# Tuning an antibody against a carbohydrate-binding protein

The binder covers a surface of β-strands and adjoining loops, bearing aromatic and polar side chains, on a carbohydrate-binding protein from Bacteroidota. Everything said here about structure and binding comes from computation, not measurement.

Target: MSGVQTENCSEGGLNVGWIDAGDWMAYNSINFPASGTYRIEYRVASISGATLSSDLNSGSIQLGQVTIPATGGWQNWTTVSQTVTINAGTYNFGIYAVTGGWNINWFKIYQ

Starting antibody Fv: VH: QVQLVESGAEVKKPGSSVKVSCKASGGTFSKFIISWVRQAPGRGLEWMGRFSAYYDLTNYAQNFPGRVTITADKSTSTVYMELRSLTSDDTAVYYCARNKGYTYFDVWGQGTMVTVSS VL: AIRMTQSPSTLSASVGDRVTITCRASQTINSFLAWYQQKPGKAPKLLIYDATTLESGVPSRFSGSGSGTEFTLTISSLQPDDFATYYCQQGNSGAQYTFGQGTRLEIK

Co-folded model of the target and the binder:
Amino acid sequence: MSGVQTENCSEGGLNVGWIDAGDWMAYNSINFPASGTYRIEYRVASISGATLSSDLNSGSIQLGQVTIPATGGWQNWTTVSQTVTINAGTYNFGIYAVTGGWNINWFKIYQ
Amino acid sequence: QVQLVESGAEVKKPGSSVKVSCKASGGTFSKFIISWVRQAPGRGLEWMGRFSAYYDLTNYAQNFPGRVTITADKSTSTVYMELRSLTSDDTAVYYCARNKGYTYFDVWGQGTMVTVSS
Amino acid sequence: AIRMTQSPSTLSASVGDRVTITCRASQTINSFLAWYQQKPGKAPKLLIYDATTLESGVPSRFSGSGSGTEFTLTISSLQPDDFATYYCQQGNSGAQYTFGQGTRLEIK
Repeated sequence: MSGVQTENCSEGGLNVGWIDAGDWMAYNSINFPASGTYRIEYRVASISGATLSSDLNSGSIQLGQVTIPATGGWQNWTTVSQTVTINAGTYNFGIYAVTGGWNINWFKIYQ
Repeated sequence: QVQLVESGAEVKKPGSSVKVSCKASGGTFSKFIISWVRQAPGRGLEWMGRFSAYYDLTNYAQNFPGRVTITADKSTSTVYMELRSLTSDDTAVYYCARNKGYTYFDVWGQGTMVTVSS
Repeated sequence: AIRMTQSPSTLSASVGDRVTITCRASQTINSFLAWYQQKPGKAPKLLIYDATTLESGVPSRFSGSGSGTEFTLTISSLQPDDFATYYCQQGNSGAQYTFGQGTRLEIK
């Protein structure tokens, strides 16, 4: 297995139960060493389903939306993914709640 | 160049509401995030909430539960902040500010003084 | 909410001095920290974001450092235009934005 893995970054005072529409998670200084195609996986749960969006530099570069299926429970985890093209560089990586009502355990970025 | 221009100063009685406007010019409003930040005289800065034009979403600071409503008119590139149930503790300058992305504030309005007195 | 505490509250200095203002967060905010300058009767002005990055148009005598819970704003050679109040602000993921209480930089 090969891929660029990124650790979960900052903690607010409100973790799993805080993902409402318009919330975000941002991660400083994420390096993409080569221009090309990347796959990003999100380990998520949602009772009714939801939509997240990802971006670079706080929305300056939109990476697209990802649908989170209804998993029936706040800890019924599933993995959703997207494939994106990213130019080499270092960015702040962002995960934005287009809708609320979901939890995230981790994300991983693969080349 | 992005500019934010706020409505004029207001004098209000306790128990009433105030609605401040913030008109944006320059840039692409549909990509803006606009926050409201207030400052009581001689005091620090306090975030009140934000509106994201891109997602059409609004989020509020936890320290104003149920008292703040932020709305927008995209056709006029204007964001509004309404603060209800005013007390003298709400006397402050109210700023609108564009978020730099969604974390910081890089463009500020001139501020709107709201005075609450009986 | 993440409390931001600045020190000192007031700082007296002369033109040409090197000054340092610190900001402490009650929990880690990684590098999601900004510094603002505010003059009387004016809106705040963004100086530094992401702890160390200078906003466009800000003089290079301003610099920022730190990560986690402890952050520093440095002015390497104080100029007359730098007498103002300075605020730090955290924008950590999932947190409410909060500001430090401010540091007033006065002429000696």

H: and L: mark heavy- and light-chain residues, numbered sequentially along each chain; residues without a prefix are the target's. Each candidate is compared with the parent, the best design up to that point.

## 1. What comes of H:glycine 101 to serine with L:phenylalanine 32 to histidine?

The calculation strongly disfavors the pair and finds no reliable pose. In the parent, H:Gly101 of CDR-H3 grazes Ser58, and L:Phe32 of CDR-L1 rests against Ala26 and Asn28. Added bulk at the first site or added polarity at the second could be responsible.

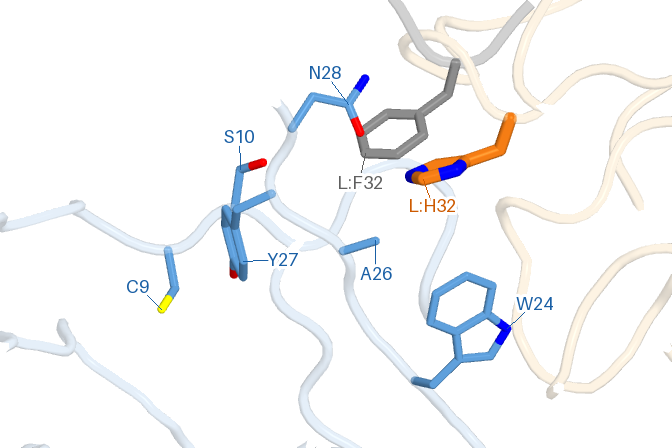
L:phenylalanine 32 to histidine near Trp24, Ala26 and Asn28, with the old side chain gray, the new one orange and target residues blue. In every panel, a dashed line is a polar contact in that particular model; a bond that most other predictions lack is treated as absent in the text.

## 2. How does H:tyrosine 102 to serine with L:tyrosine 97 to leucine fare?

This candidate is far inferior by the score, and its placement is uncertain. H:Tyr102 lies against Trp24, Asp55, Ser58 and Tyr96 and hydrogen-bonds to Asp55, while L:Tyr97 meets only Trp24. Serine is too short to span the larger patch, a plausible cause, though the mutations are not separated.

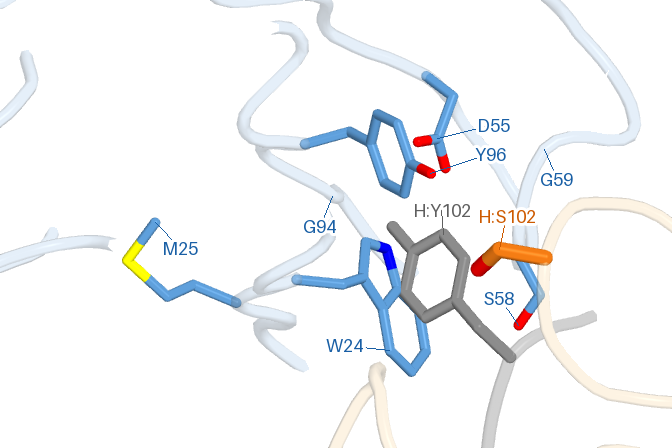
H:tyrosine 102 to serine near Trp24, Asp55, Ser58 and Tyr96.

## 3. What does L:phenylalanine 32 to asparagine do?

Alone, it is predicted to be severely damaging. With no credible complex to inspect, the inference is that a small amide cannot replace the broad, nonpolar ring against Ala26 and Asn28. The more polar histidine may share this difficulty.

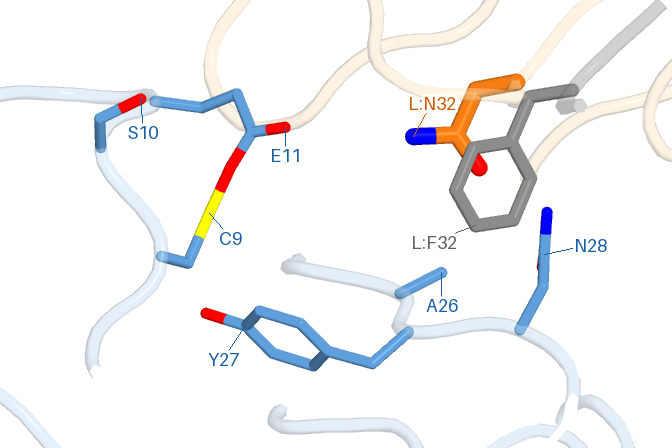
L:phenylalanine 32 to asparagine near Ala26, Tyr27 and Asn28.

## 4. What follows from H:arginine 50 to valine with L:glycine 94 to proline?

Predicted affinity is much lower, and the docking is unresolved. H:Arg50 of CDR-H2 leans on Trp24 and hydrogen-bonds to the Gly22 backbone, while L:Gly94 pairs backbone to backbone with Trp24. Valine lacks arginine's reach, and proline stiffens the loop and has no amide hydrogen, so either could be at fault.

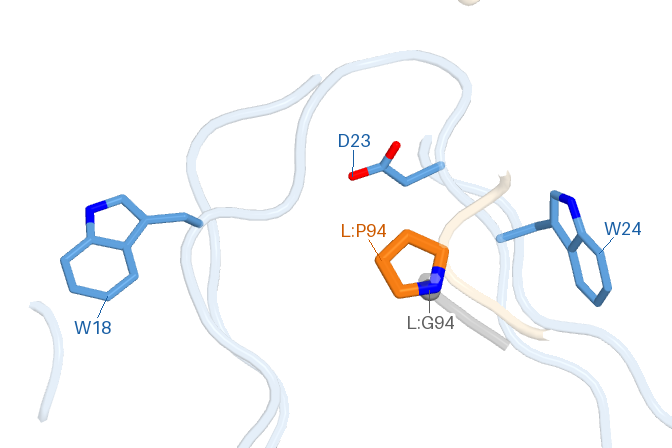
L:glycine 94 to proline near Trp18, Asp23 and Trp24.

## 5. What about L:serine 31 to tyrosine with L:serine 93 to phenylalanine?

The pair is computed to be highly unfavorable, leaving no trustworthy pose. The L:Ser31 backbone hydrogen-bonds to Asn28, and L:Ser93 bonds to the Ala26 backbone. Large rings may crowd such close polar contacts.

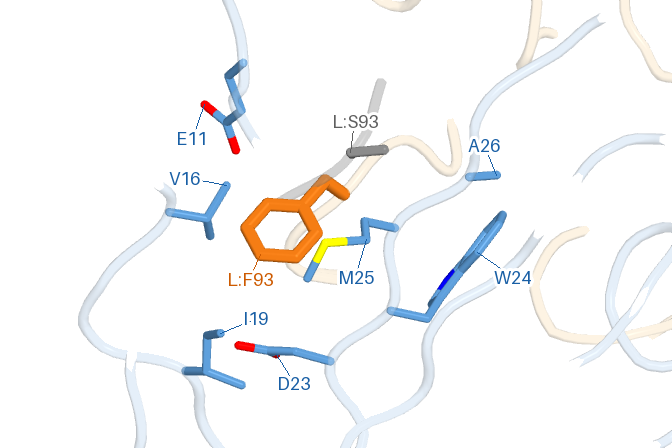
L:serine 93 to phenylalanine near Trp24, Met25 and Ala26.

## 6. How does H:glycine 101 to threonine with L:glutamine 27 to lysine compare?

It is far inferior by the score, with no dependable model of the complex. L:Gln27 has no lasting target contact, so suspicion falls on the branched threonine beside Ser58, although the lysine cannot be cleared.

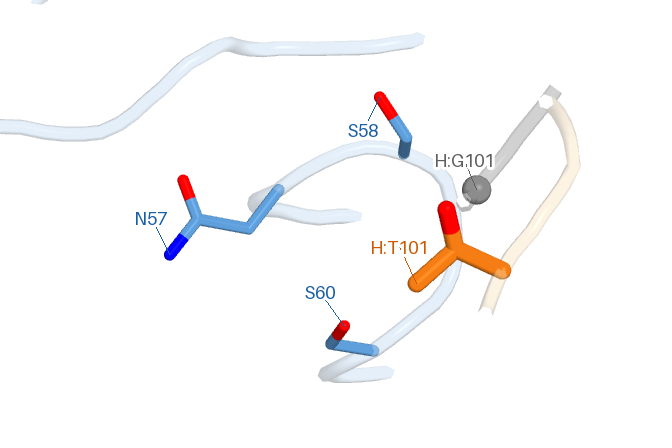
H:glycine 101 to threonine near Asn57, Ser58 and Ser60.

## 7. What comes of H:asparagine 99 to glycine with L:asparagine 92 to glycine?

The calculation strongly favors this candidate, which becomes the parent. H:99 has no stable target contact before or after. L:Asn92 only brushes Gly12, whereas the L:Gly92 backbone hydrogen-bonds to Trp24. Glycine's freedom may let CDR-L3 or CDR-H3 settle better, but the credit cannot be divided.

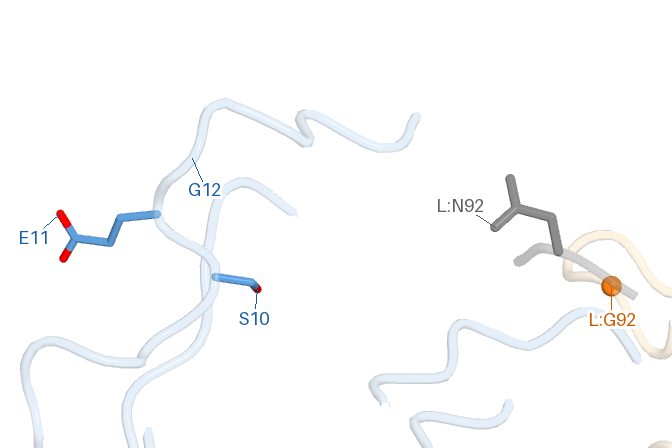
L:asparagine 92 to glycine near Ser10, Glu11 and Gly12.

## 8. What does H:glycine 101 to leucine do?

Predicted affinity falls sharply, and no convincing pose emerges. This time the position changes alone. Taken with the serine and threonine candidates, the result suggests that the turn beside Ser58 needs glycine's small size or its unusual backbone angles.

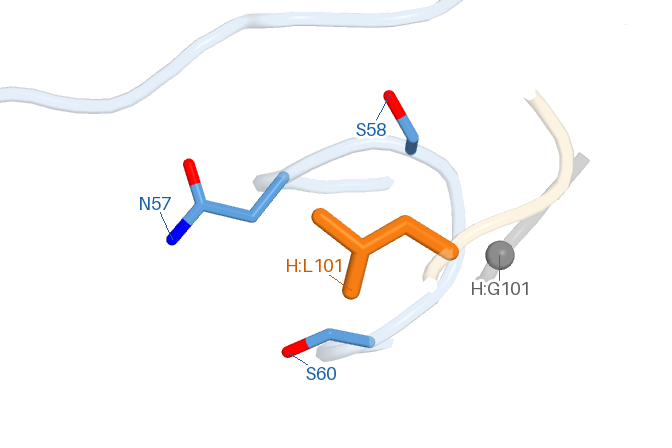
H:glycine 101 to leucine near Asn57, Ser58 and Ser60.

## 9. How does H:arginine 50 to serine with H:tyrosine 55 to phenylalanine fare?

The calculation disfavors it. H:Ser50 gives up arginine's contacts with Gly22 and Trp24. H:Phe55 still sits against Tyr96 and Val98 and touches Ser53, but without a hydroxyl it loses the hydrogen bonds to Ser53 and Gln62. The bonds from H:Asn59 to Ala21 and L:Gly92 to Trp24 also disappear, so the cost probably reflects a weakened polar network.

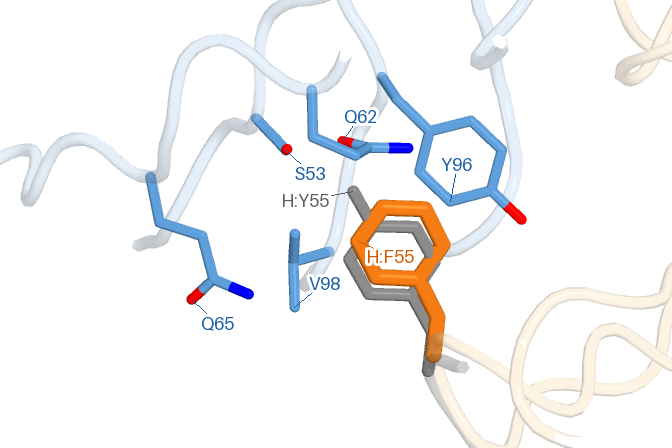
H:tyrosine 55 to phenylalanine near Ser53, Gln62, Tyr96 and Val98.

## 10. What follows from L:tyrosine 97 to arginine?

This mutation is predicted to be advantageous and joins the parent. Tyrosine lies against Trp24, whereas arginine scarcely reaches it, and the binder shifts. H:Arg50 leaves Gly22 and Trp24 to hydrogen-bond with Tyr96, H:Tyr54 gains packing and a backbone hydrogen bond with Gln65, and H:Leu57 parts from Tyr96. The benefit seems to come from this repositioning more than from any contact of the new arginine.

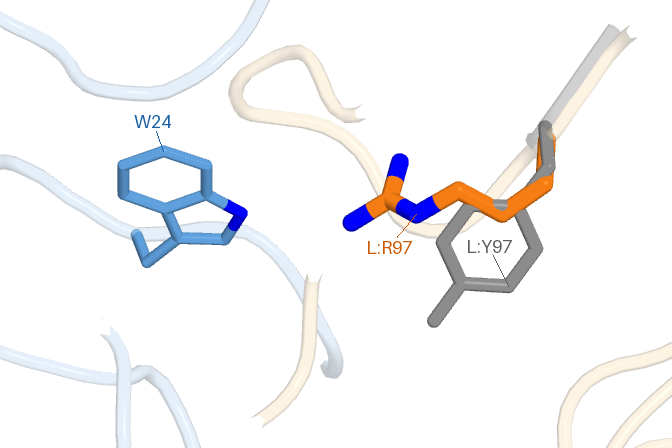
L:tyrosine 97 to arginine near Trp24, with the old binder laid onto the new pose.

## 11. What about H:threonine 103 to valine with L:serine 93 to aspartate?

The candidate is superior by the score, and both mutations carry forward. H:Val103 keeps threonine's contact with Trp24 while swapping a hydroxyl for a methyl, which may suit the indole ring. However, L:Asp93 gives up serine's packing on Gly12 and Trp24 and its backbone bonds to Trp24, and L:Gly92 loses its bond too. The contacts do not readily explain the gain.

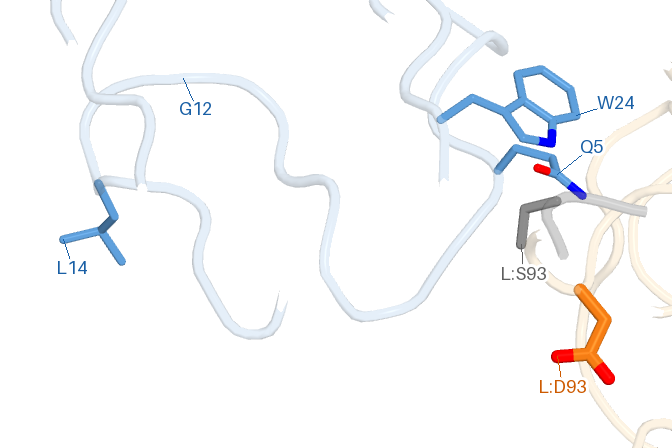
L:serine 93 to aspartate near Gly12 and Trp24.

## 12. How does H:valine 103 to alanine with L:glycine 92 to aspartate compare?

It is computed to be very unfavorable. The smaller H:Ala103 still meets Trp24, and L:Asp92 grazes Met1 and Ala26 where glycine has no steady contact. The binder moves, regaining earlier hydrogen bonds to Gly22, Ser53 and Asn28. In exchange, H:Arg50 loses Tyr96, and H:Tyr54 loses its Gln62 packing and Gln65 bond. The recovered bonds apparently do not compensate.

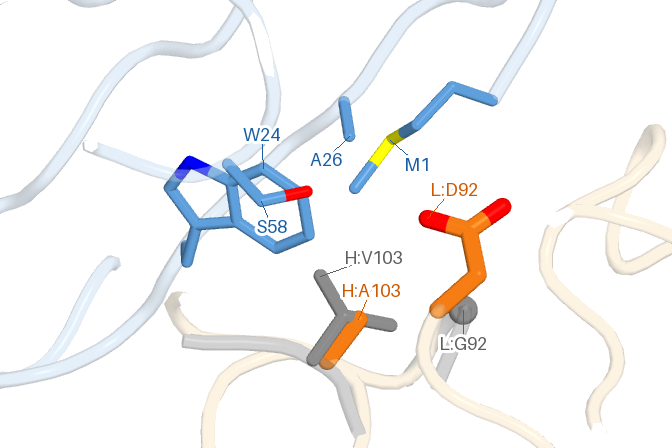
L:glycine 92 to aspartate and H:valine 103 to alanine near Met1, Trp24, Ala26 and Ser58, with the old binder laid onto the new pose.

## 13. What does H:asparagine 59 to serine do?

Predicted affinity is far lower. H:Asn59 of CDR-H2 hydrogen-bonds to the Ala21 backbone, which the shorter serine seems unable to reach. The pose shifts, L:Ala95 leaves Gly22, and the L:Gly92 backbone picks up a bond to Ser2. The asparagine probably anchors this edge of the interface.

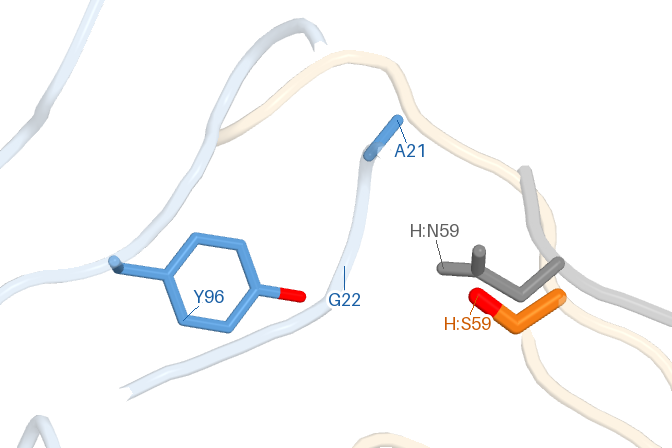
H:asparagine 59 to serine near Ala21, Gly22 and Tyr96.

## 14. What comes of L:glycine 91 to leucine with L:glycine 94 to phenylalanine?

The pair is predicted to be badly damaging, and the binder cannot be placed reliably. Both glycines lie in CDR-L3, where L:Gly91 skims Trp24 and the L:Gly94 backbone hydrogen-bonds to it. Bulky side chains may obstruct this close approach or distort the loop.

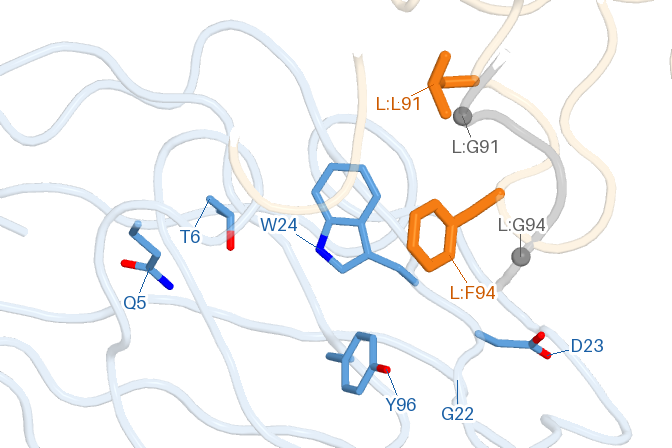
L:glycine 94 to phenylalanine and L:glycine 91 to leucine near Gly22, Asp23 and Trp24.

## 15. How does H:tyrosine 55 to leucine with L:phenylalanine 32 to tryptophan fare?

The calculation heavily disfavors it. H:Leu55 keeps Tyr96 but loses Ser53, Val98 and the Gln62 hydrogen bond. L:Trp32 retains the Trp24 contact that phenylalanine now makes, adding Ala26 and a bond to Ser58. As the binder shifts, H:Tyr102 trades its Asp55 bond for one to Gln62, and both H:Leu57 and H:Asn59 release Ala21. These losses seem to outweigh the new contacts, whichever mutation drives them.

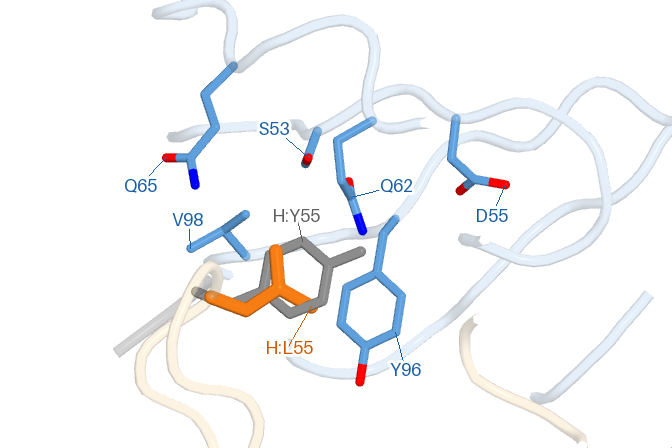
H:tyrosine 55 to leucine near Ser53, Gln62, Tyr96 and Val98.

## The resulting design

Candidate 11 is the best overall, far superior to the start by the score and with a confidently predicted interface. It carries H:Gly99, H:Val103, L:Gly92, L:Asp93 and L:Arg97.

Final sequences: VH: QVQLVESGAEVKKPGSSVKVSCKASGGTFSKFIISWVRQAPGRGLEWMGRFSAYYDLTNYAQNFPGRVTITADKSTSTVYMELRSLTSDDTAVYYCARGKGYVYFDVWGQGTMVTVSS VL: AIRMTQSPSTLSASVGDRVTITCRASQTINSFLAWYQQKPGKAPKLLIYDATTLESGVPSRFSGSGSGTEFTLTISSLQPDDFATYYCQQGGDGAQRTFGQGTRLEIK

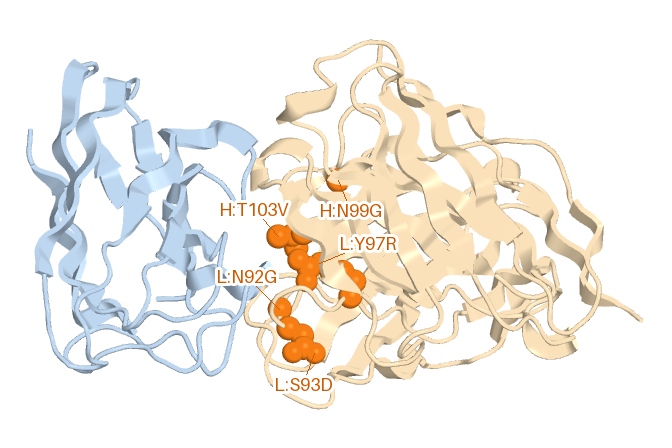
The final complex, with the target pale blue, the binder pale orange and side chains that differ from the start as orange spheres.

## What this target wants

The predictions favor surrounding Trp24 with aromatic or nonpolar side chains at H:Tyr102, H:Val103 and L:Phe32, plus a backbone hydrogen bond from L:Gly94. Around Tyr96 they favor tyrosines that both pack and hydrogen-bond: H:Tyr102 bonding to Asp55, and H:Tyr55 covering Ser53 and Val98 while bonding to Gln62.

The preferred pose comes with L:Arg97 and has the long H:Arg50 reaching Tyr96, H:Tyr54 against Gln62 and Gln65, and the H:Asn59 amide holding the Ala21 backbone.

Single mutations argue against bulk at H:101, a small polar residue at L:32 and a shorter side chain at H:59. Paired mutations suggest, less firmly, keeping the CDR-L3 glycines and not trimming H:Arg50, H:Tyr55 or H:Tyr102. Extra contacts are not favored when the shift that brings them costs these anchors.